Engineer: How does a small protein grip a site that combines an exposed strand edge, aromatic side chains and acidic helices? The target is an acyl dehydratase from unclassified Halobacteriales.

Target sequence: MTVSYDDLSVGWTETYGPVEMDREAMIAFAEQFDPQPMHLDPAAAREKGYDDVFASGLYTVATAMRLLVEQFLNDSTNLGGLGMDELRWHAPVYPGESLSVTHEVTAMRVSESDDSRGIVTREIEVTGDGTPVCSWTVSILMER

Starting binder, an 83-residue minibinder: SPLRRQPMALTIRGHESDADGNSARISADLSAEIVRDLETGEVVVTIDERIEAVGNSAELVRKLLRIVADHAERWRERVARAA

Structure prediction before any mutation:
Amino acid sequence: MTVSYDDLSVGWTETYGPVEMDREAMIAFAEQFDPQPMHLDPAAAREKGYDDVFASGLYTVATAMRLLVEQFLNDSTNLGGLGMDELRWHAPVYPGESLSVTHEVTAMRVSESDDSRGIVTREIEVTGDGTPVCSWTVSILMER
Amino acid sequence: SPLRRQPMALTIRGHESDADGNSARISADLSAEIVRDLETGEVVVTIDERIEAVGNSAELVRKLLRIVADHAERWRERVARAA
Repeated sequence: MTVSYDDLSVGWTETYGPVEMDREAMIAFAEQFDPQPMHLDPAAAREKGYDDVFASGLYTVATAMRLLVEQFLNDSTNLGGLGMDELRWHAPVYPGESLSVTHEVTAMRVSESDDSRGIVTREIEVTGDGTPVCSWTVSILMER
Repeated sequence: SPLRRQPMALTIRGHESDADGNSARISADLSAEIVRDLETGEVVVTIDERIEAVGNSAELVRKLLRIVADHAERWRERVARAA
């Protein structure tokens, strides 16, 4: 079953997960895309006041995005995202933490130029072991 | 331990209203645990589901139940694929 614009409403909230943050996967991502020593080497991270290596913020977003894709976007009439607003990282994410992602529909409007589709604005919150670690706002186009 | 445990969950909170001022809300709490015995290959899947819709319009309650039933079906399929 495919979720359309017309199946959603403001205040609709879904939570997915958990997904465990794997140490090796975190480091591999950082090696390729965010090779700061604090994401790669526990001693370097501890010198900066962290308990251990911790995930690149981009890896946290990518991990959350995978959940949103697999559990919502691919089963919807999504036509694409319009951007990310107010991306914030609230806490470091350490190996072994379990991530969950919540999205809430905060606004909806039918497209002025094409009434067969609409814009759905969603707030995303990522929690690690029950604590907020990352958030952003995203609008997507959806068929009705 | 030769047992690998994989929890899965889906939580939904939704609300609908109509032009006449009627409203309904729904909450769904679905959880599963997949337990694999890595030595024998045995798999045990436990699923718990609680779904509650409340409202003053039977039509809005039915709409919310239909949407969540579709989500629950897709989620159960995802649990099965993970096993």

Analyst: All structures and outcomes here are computed by structure prediction, not measured. Initially, the binder's first strand pairs with the target's strand, making backbone hydrogen bonds to T13, T15 and G17. The binder's helix lies against target M1, W12 and E70 to D75.

Engineer: In the first trial, would E16->A bind less well than the starting design?

Analyst: No, it is predicted to bind better, and becomes the incumbent. Binder E16, on the first strand, only grazes target D7, L8 and S9, and alanine makes no lasting contact. Removing a negative charge near D7 may help, as may removing bulk.

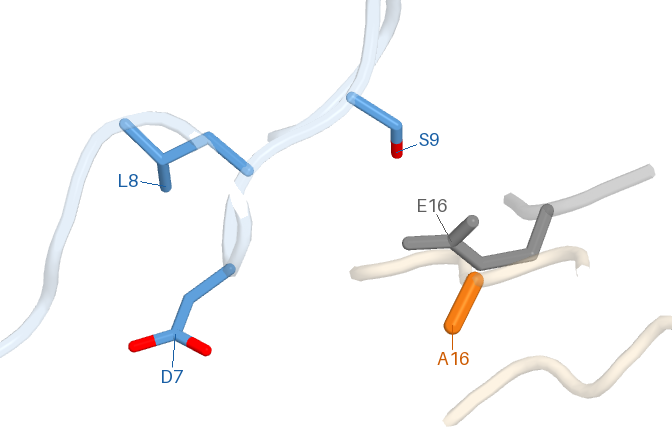
E16->A beside target D7, L8 and S9, with the old side chain gray, the new one orange and target residues blue. Here and below, any dashes link polar atoms that lie close in one sampled model; the description keeps to bonds found in a majority of the models.

Engineer: Does H15->P improve binding, or is it a liability?

Analyst: It improves predicted binding and is carried forward. This strand position loses its side-chain hydrogen bond to target S9 but keeps the backbone one, and proline packs against target G11 and W12. The ring probably adds nonpolar contact while stiffening the backbone.

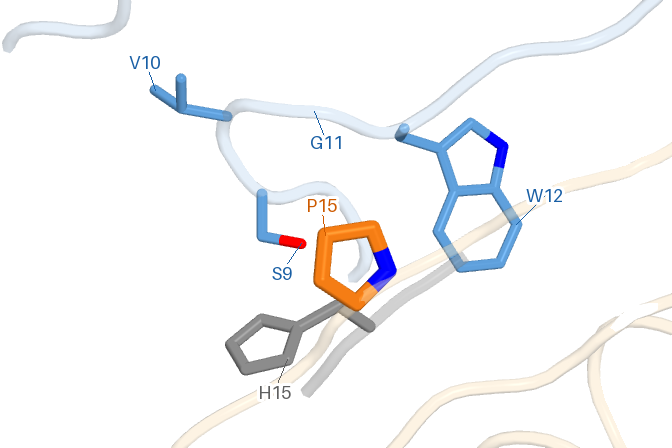
H15->P with target S9, V10, G11 and W12.

Engineer: How would D70->F change engagement with the target?

Analyst: It weakens modelled engagement, so the incumbent stays. On the binder's helix, aspartate rests against target M1, while phenylalanine reaches both M1 and D75. However, binder R74 loses its hydrogen bond to the M1 backbone, which may outweigh the added packing here.

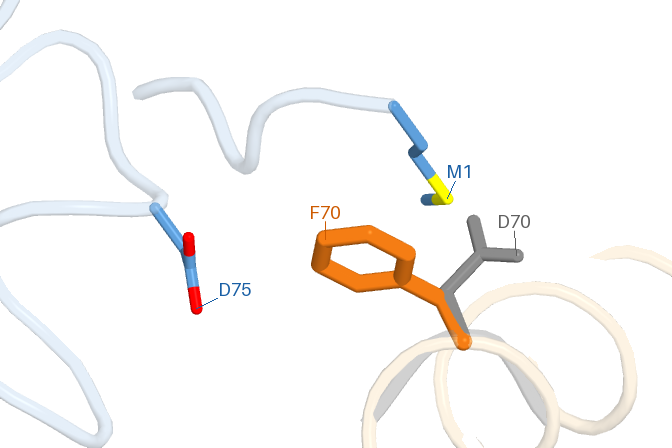
D70->F with target M1 and D75.

Engineer: What happens if we go with R13->V?

Analyst: Predicted binding gets much weaker, and the substitution is dropped. Binder R13 pairs with target T13 through its backbone, whereas the valine variant cannot be placed reliably. Valine usually suits strands, and the contacts don't explain the loss.

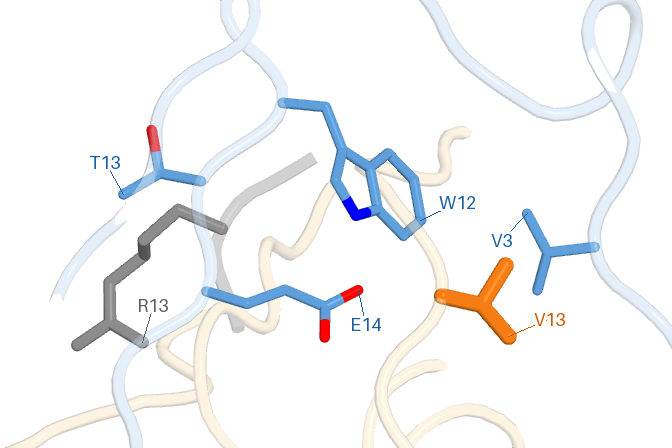
R13->V laid onto the earlier design's pose, with target V3, W12, T13 and E14.

Engineer: How would you characterise the impact of D70->Y with R78->M on the bound state?

Analyst: The modelled bound state is destabilised, and neither is kept. Tyrosine adds hydrogen bonds to target D75 and the M1 backbone. Methionine, further along the helix, still touches target E70 and Q71 but gives up arginine's salt bridge to E70. Binder H71 and R74 also lose hydrogen bonds, to target E14 and M1 respectively. Neither substitution can be blamed alone.

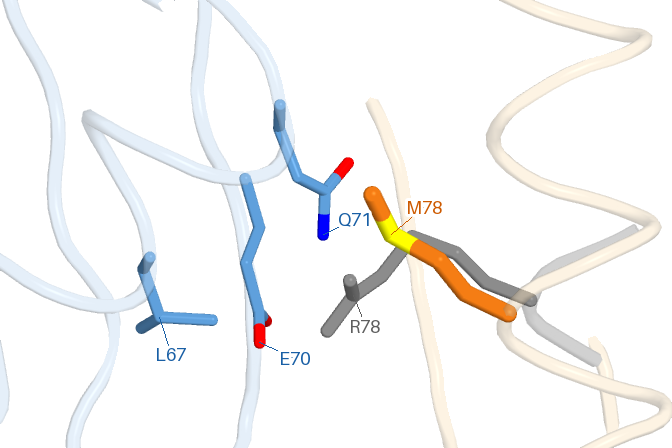
R78->M with target L67, E70 and Q71.

Engineer: Is binding preserved with T11->H?

Analyst: Yes, essentially preserved in the prediction, and the incumbent stays. Both residues pair with target T15 through the backbone. Histidine also leans on T15 without evident benefit, suggesting that the backbone matters most here.

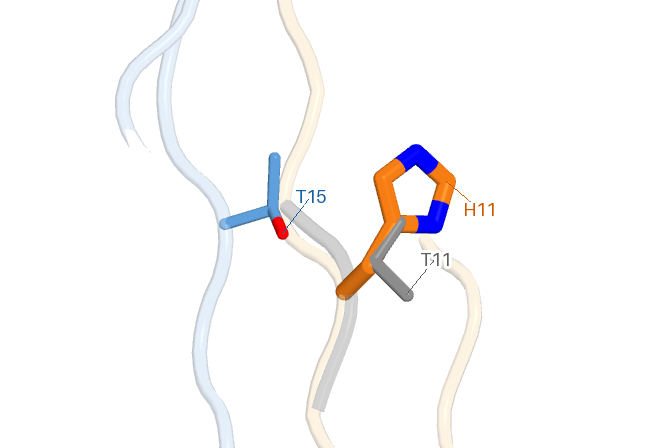
T11->H with target T15.

Engineer: Would A16->Q bind less well than the incumbent?

Analyst: Yes, far less well by prediction, so alanine stays. Alanine just brushes target S9, and with glutamine no dependable complex emerges. Both longer residues trail alanine, which suggests a preference for small size, though the contacts don't explain why glutamine costs so much.

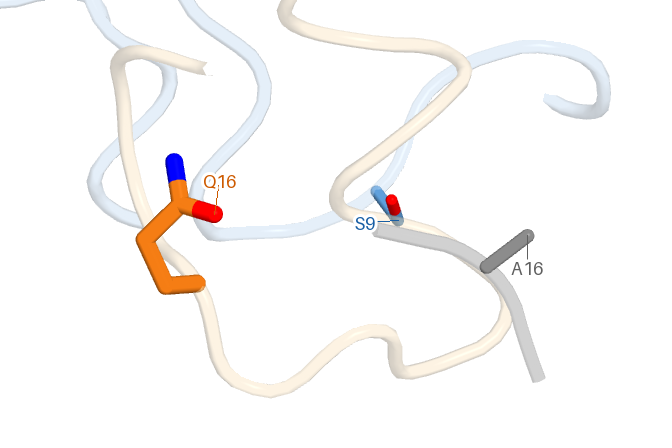
A16->Q laid onto the earlier design's pose, with target S9.

Engineer: Does R13->F with K63->M improve binding, or is it a liability?

Analyst: The pair is a severe predicted liability and is discarded. In the incumbent, R13 pairs with target T13, while K63, on the helix, hydrogen-bonds to the backbone of target D6 and packs against D7. The variant has no trustworthy placement. Both substitutions replace a charge with a nonpolar group, and their effects can't be separated.

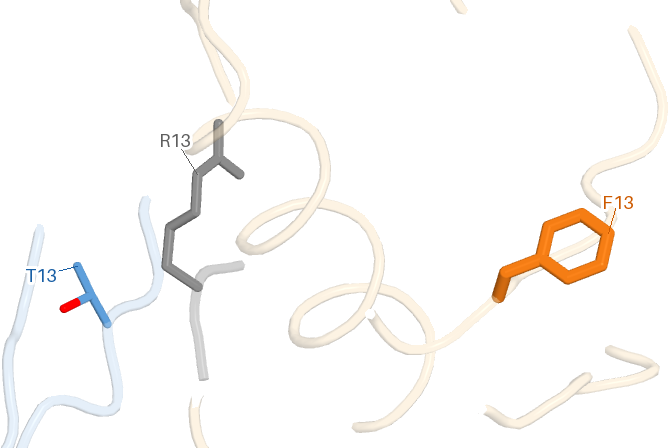
R13->F laid onto the earlier design's pose, with target T13.

Engineer: How would L10->I change engagement?

Analyst: It leaves predicted engagement about unchanged, so leucine stays. Either isomer packs from the binder's strand onto target Y16, which seems indifferent to the branching. Binder I67 loses contact with target M1 at no apparent cost.

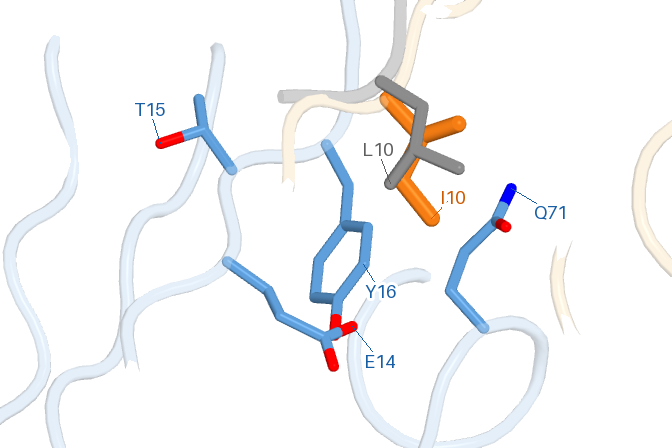
L10->I with target E14, T15, Y16 and Q71.

Engineer: What happens if we go with H71->K?

Analyst: Predicted binding improves, giving a new incumbent. Histidine on the binder's helix hydrogen-bonds to target E14, whereas lysine packs along E14 and forms a salt bridge. A full positive charge probably suits that carboxylate better, even though binder I67 and R78 lose packing against target M1 and E70 respectively.

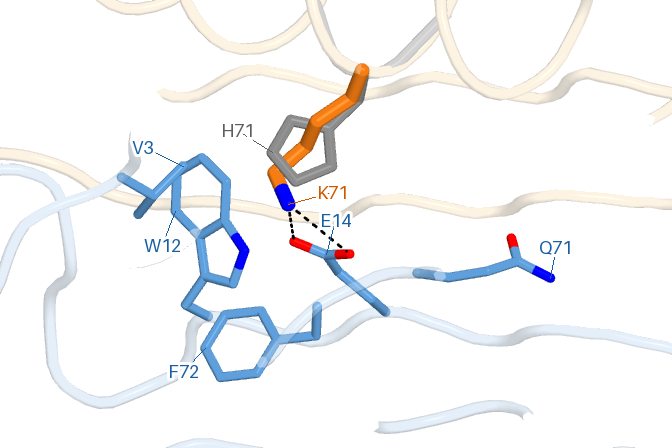
H71->K with target V3, W12, E14, Q71 and F72.

Engineer: How does L10->H affect the bound state?

Analyst: The modelled bound state is essentially unaltered, and leucine remains. Histidine keeps the packing on target Y16 and adds a hydrogen bond to E14, while binder T11 gains one to target T15. Such bonds may only repay the cost of displacing water.

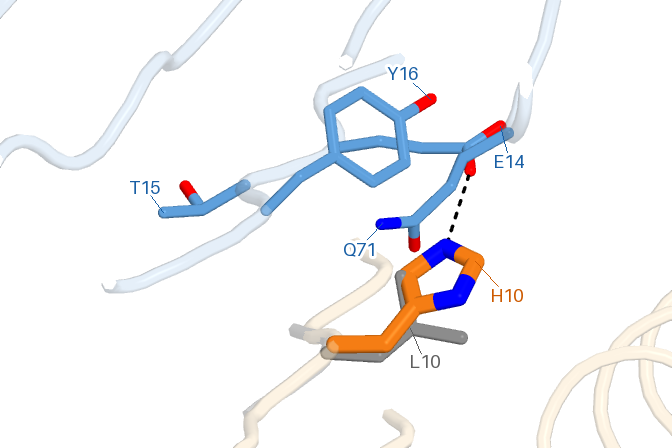
L10->H with target E14, T15, Y16 and Q71.

Engineer: Is binding preserved with I12->Y?

Analyst: No, predicted binding is sharply reduced, so isoleucine stays. From the binder's strand it packs against target W12 and E14, but tyrosine retains only E14. The larger ring probably fits poorly, forfeiting hydrophobic contact with the tryptophan.

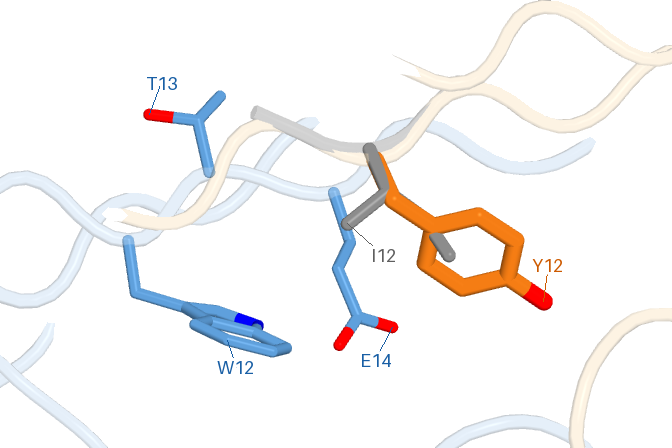
I12->Y with target W12, T13 and E14.

Engineer: Would R13->E bind less well than the incumbent?

Analyst: No, it is expected to bind about as well, and arginine stays. Backbone pairing with target T13 survives, and binder T11 gains a hydrogen bond to target T15. Either charge works, while both variants with a nonpolar residue here fare badly, so I infer that a long, polar side chain is preferred.

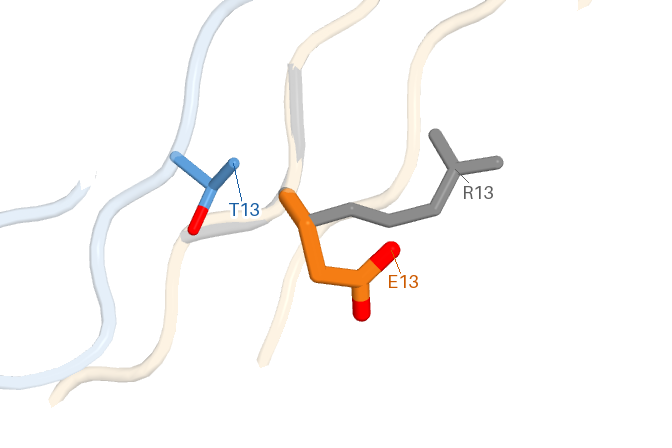
R13->E with target T13.

Engineer: Does T11->S with D70->F improve binding, or is it a liability?

Analyst: The pair improves predicted binding, and both join the incumbent. Serine keeps the backbone pairing with target T15. Where aspartate touches only target M1, phenylalanine now covers M1, T2, V3 and D75. Binder I67 regains target M1, and binder K71 hydrogen-bonds to the backbone of target Q71. D70->F alone is unfavorable in the earlier H71 design, so serine, K71 or both may be changing its setting. Neither substitution earns sole credit.

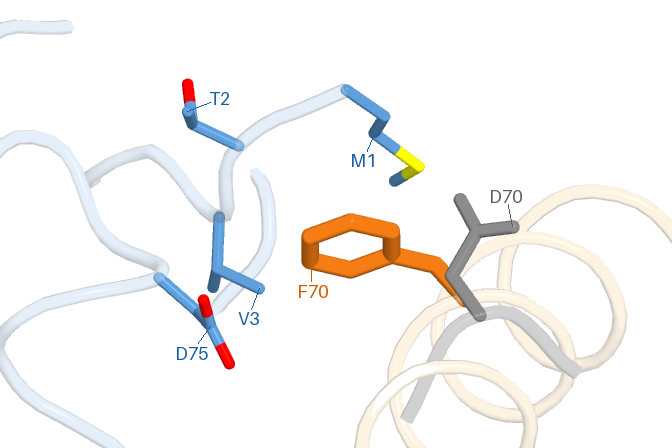
D70->F with target M1, T2, V3 and D75.

Engineer: How would K71->R change engagement?

Analyst: It leaves modelled engagement about the same, so lysine stays. Arginine keeps the E14 salt bridge and the bond to the Q71 backbone, bridges to target D75 too, and trades packing on E14 for V3. Binder P15 gains contact with target W12 as I26 loses it, and R78 adds contacts with target E70 and Q71. The shared positive charge seems to matter more than these extras.

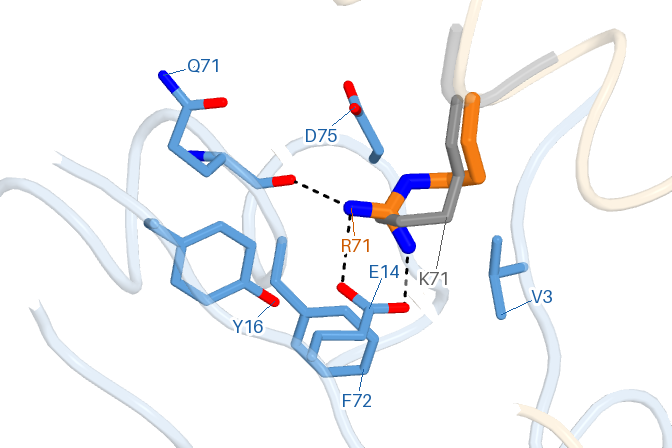
K71->R with target V3, E14, Y16, Q71, F72 and D75.

Engineer: What happens if we go with R78->H?

Analyst: Predicted binding is roughly unchanged, and arginine stays. Histidine keeps the hydrogen bond to the backbone of target E70, shifts its packing from Q71 to E70, and loses the D75 salt bridge. Binder I26 also leaves target W12. That bridge appears dispensable, perhaps because binder R74 also pairs with D75.

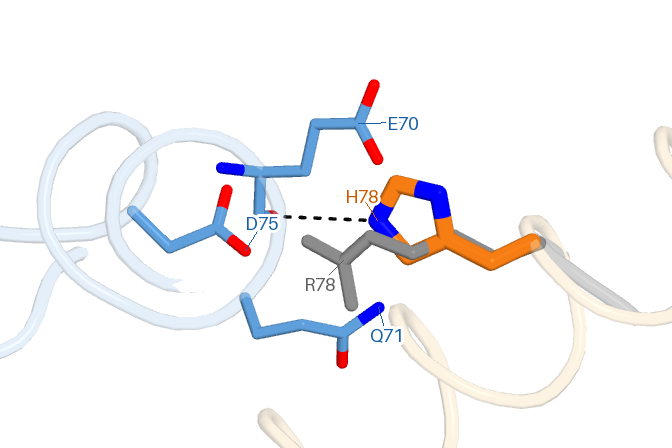
R78->H with target E70, Q71 and D75.

Engineer: Which design comes out best, and what does this target want?

Analyst: The best carries T11->S, H15->P, E16->A, D70->F and H71->K. It is predicted to bind far better than the start, with a confidently modelled interface.

Final sequence: SPLRRQPMALSIRGPASDADGNSARISADLSAEIVRDLETGEVVVTIDERIEAVGNSAELVRKLLRIVAFKAERWRERVARAA

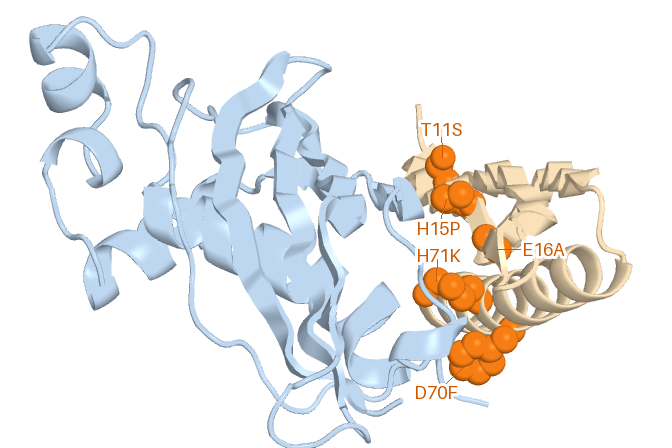
The whole final complex, with the target pale blue, the binder pale orange and side chains that differ from the start as orange spheres.

Analyst: The predictions favor backbone pairing from binder positions 9, 11 and 13 to target G17, T15 and T13, with some side-chain freedom at 10 and 11. They favor proline at 15, a small residue at 16, and isoleucine at 12, which joins binder I26, L64 and I67 around target W12. On the helix, they favor a positive charge at 71 facing target E14, while 78 accepts arginine or histidine. Phenylalanine at 70, over the target's N-terminus, is favored only alongside binder S11 and K71. They argue against tyrosine at 12, nonpolar residues at 13, and glutamate or glutamine at 16.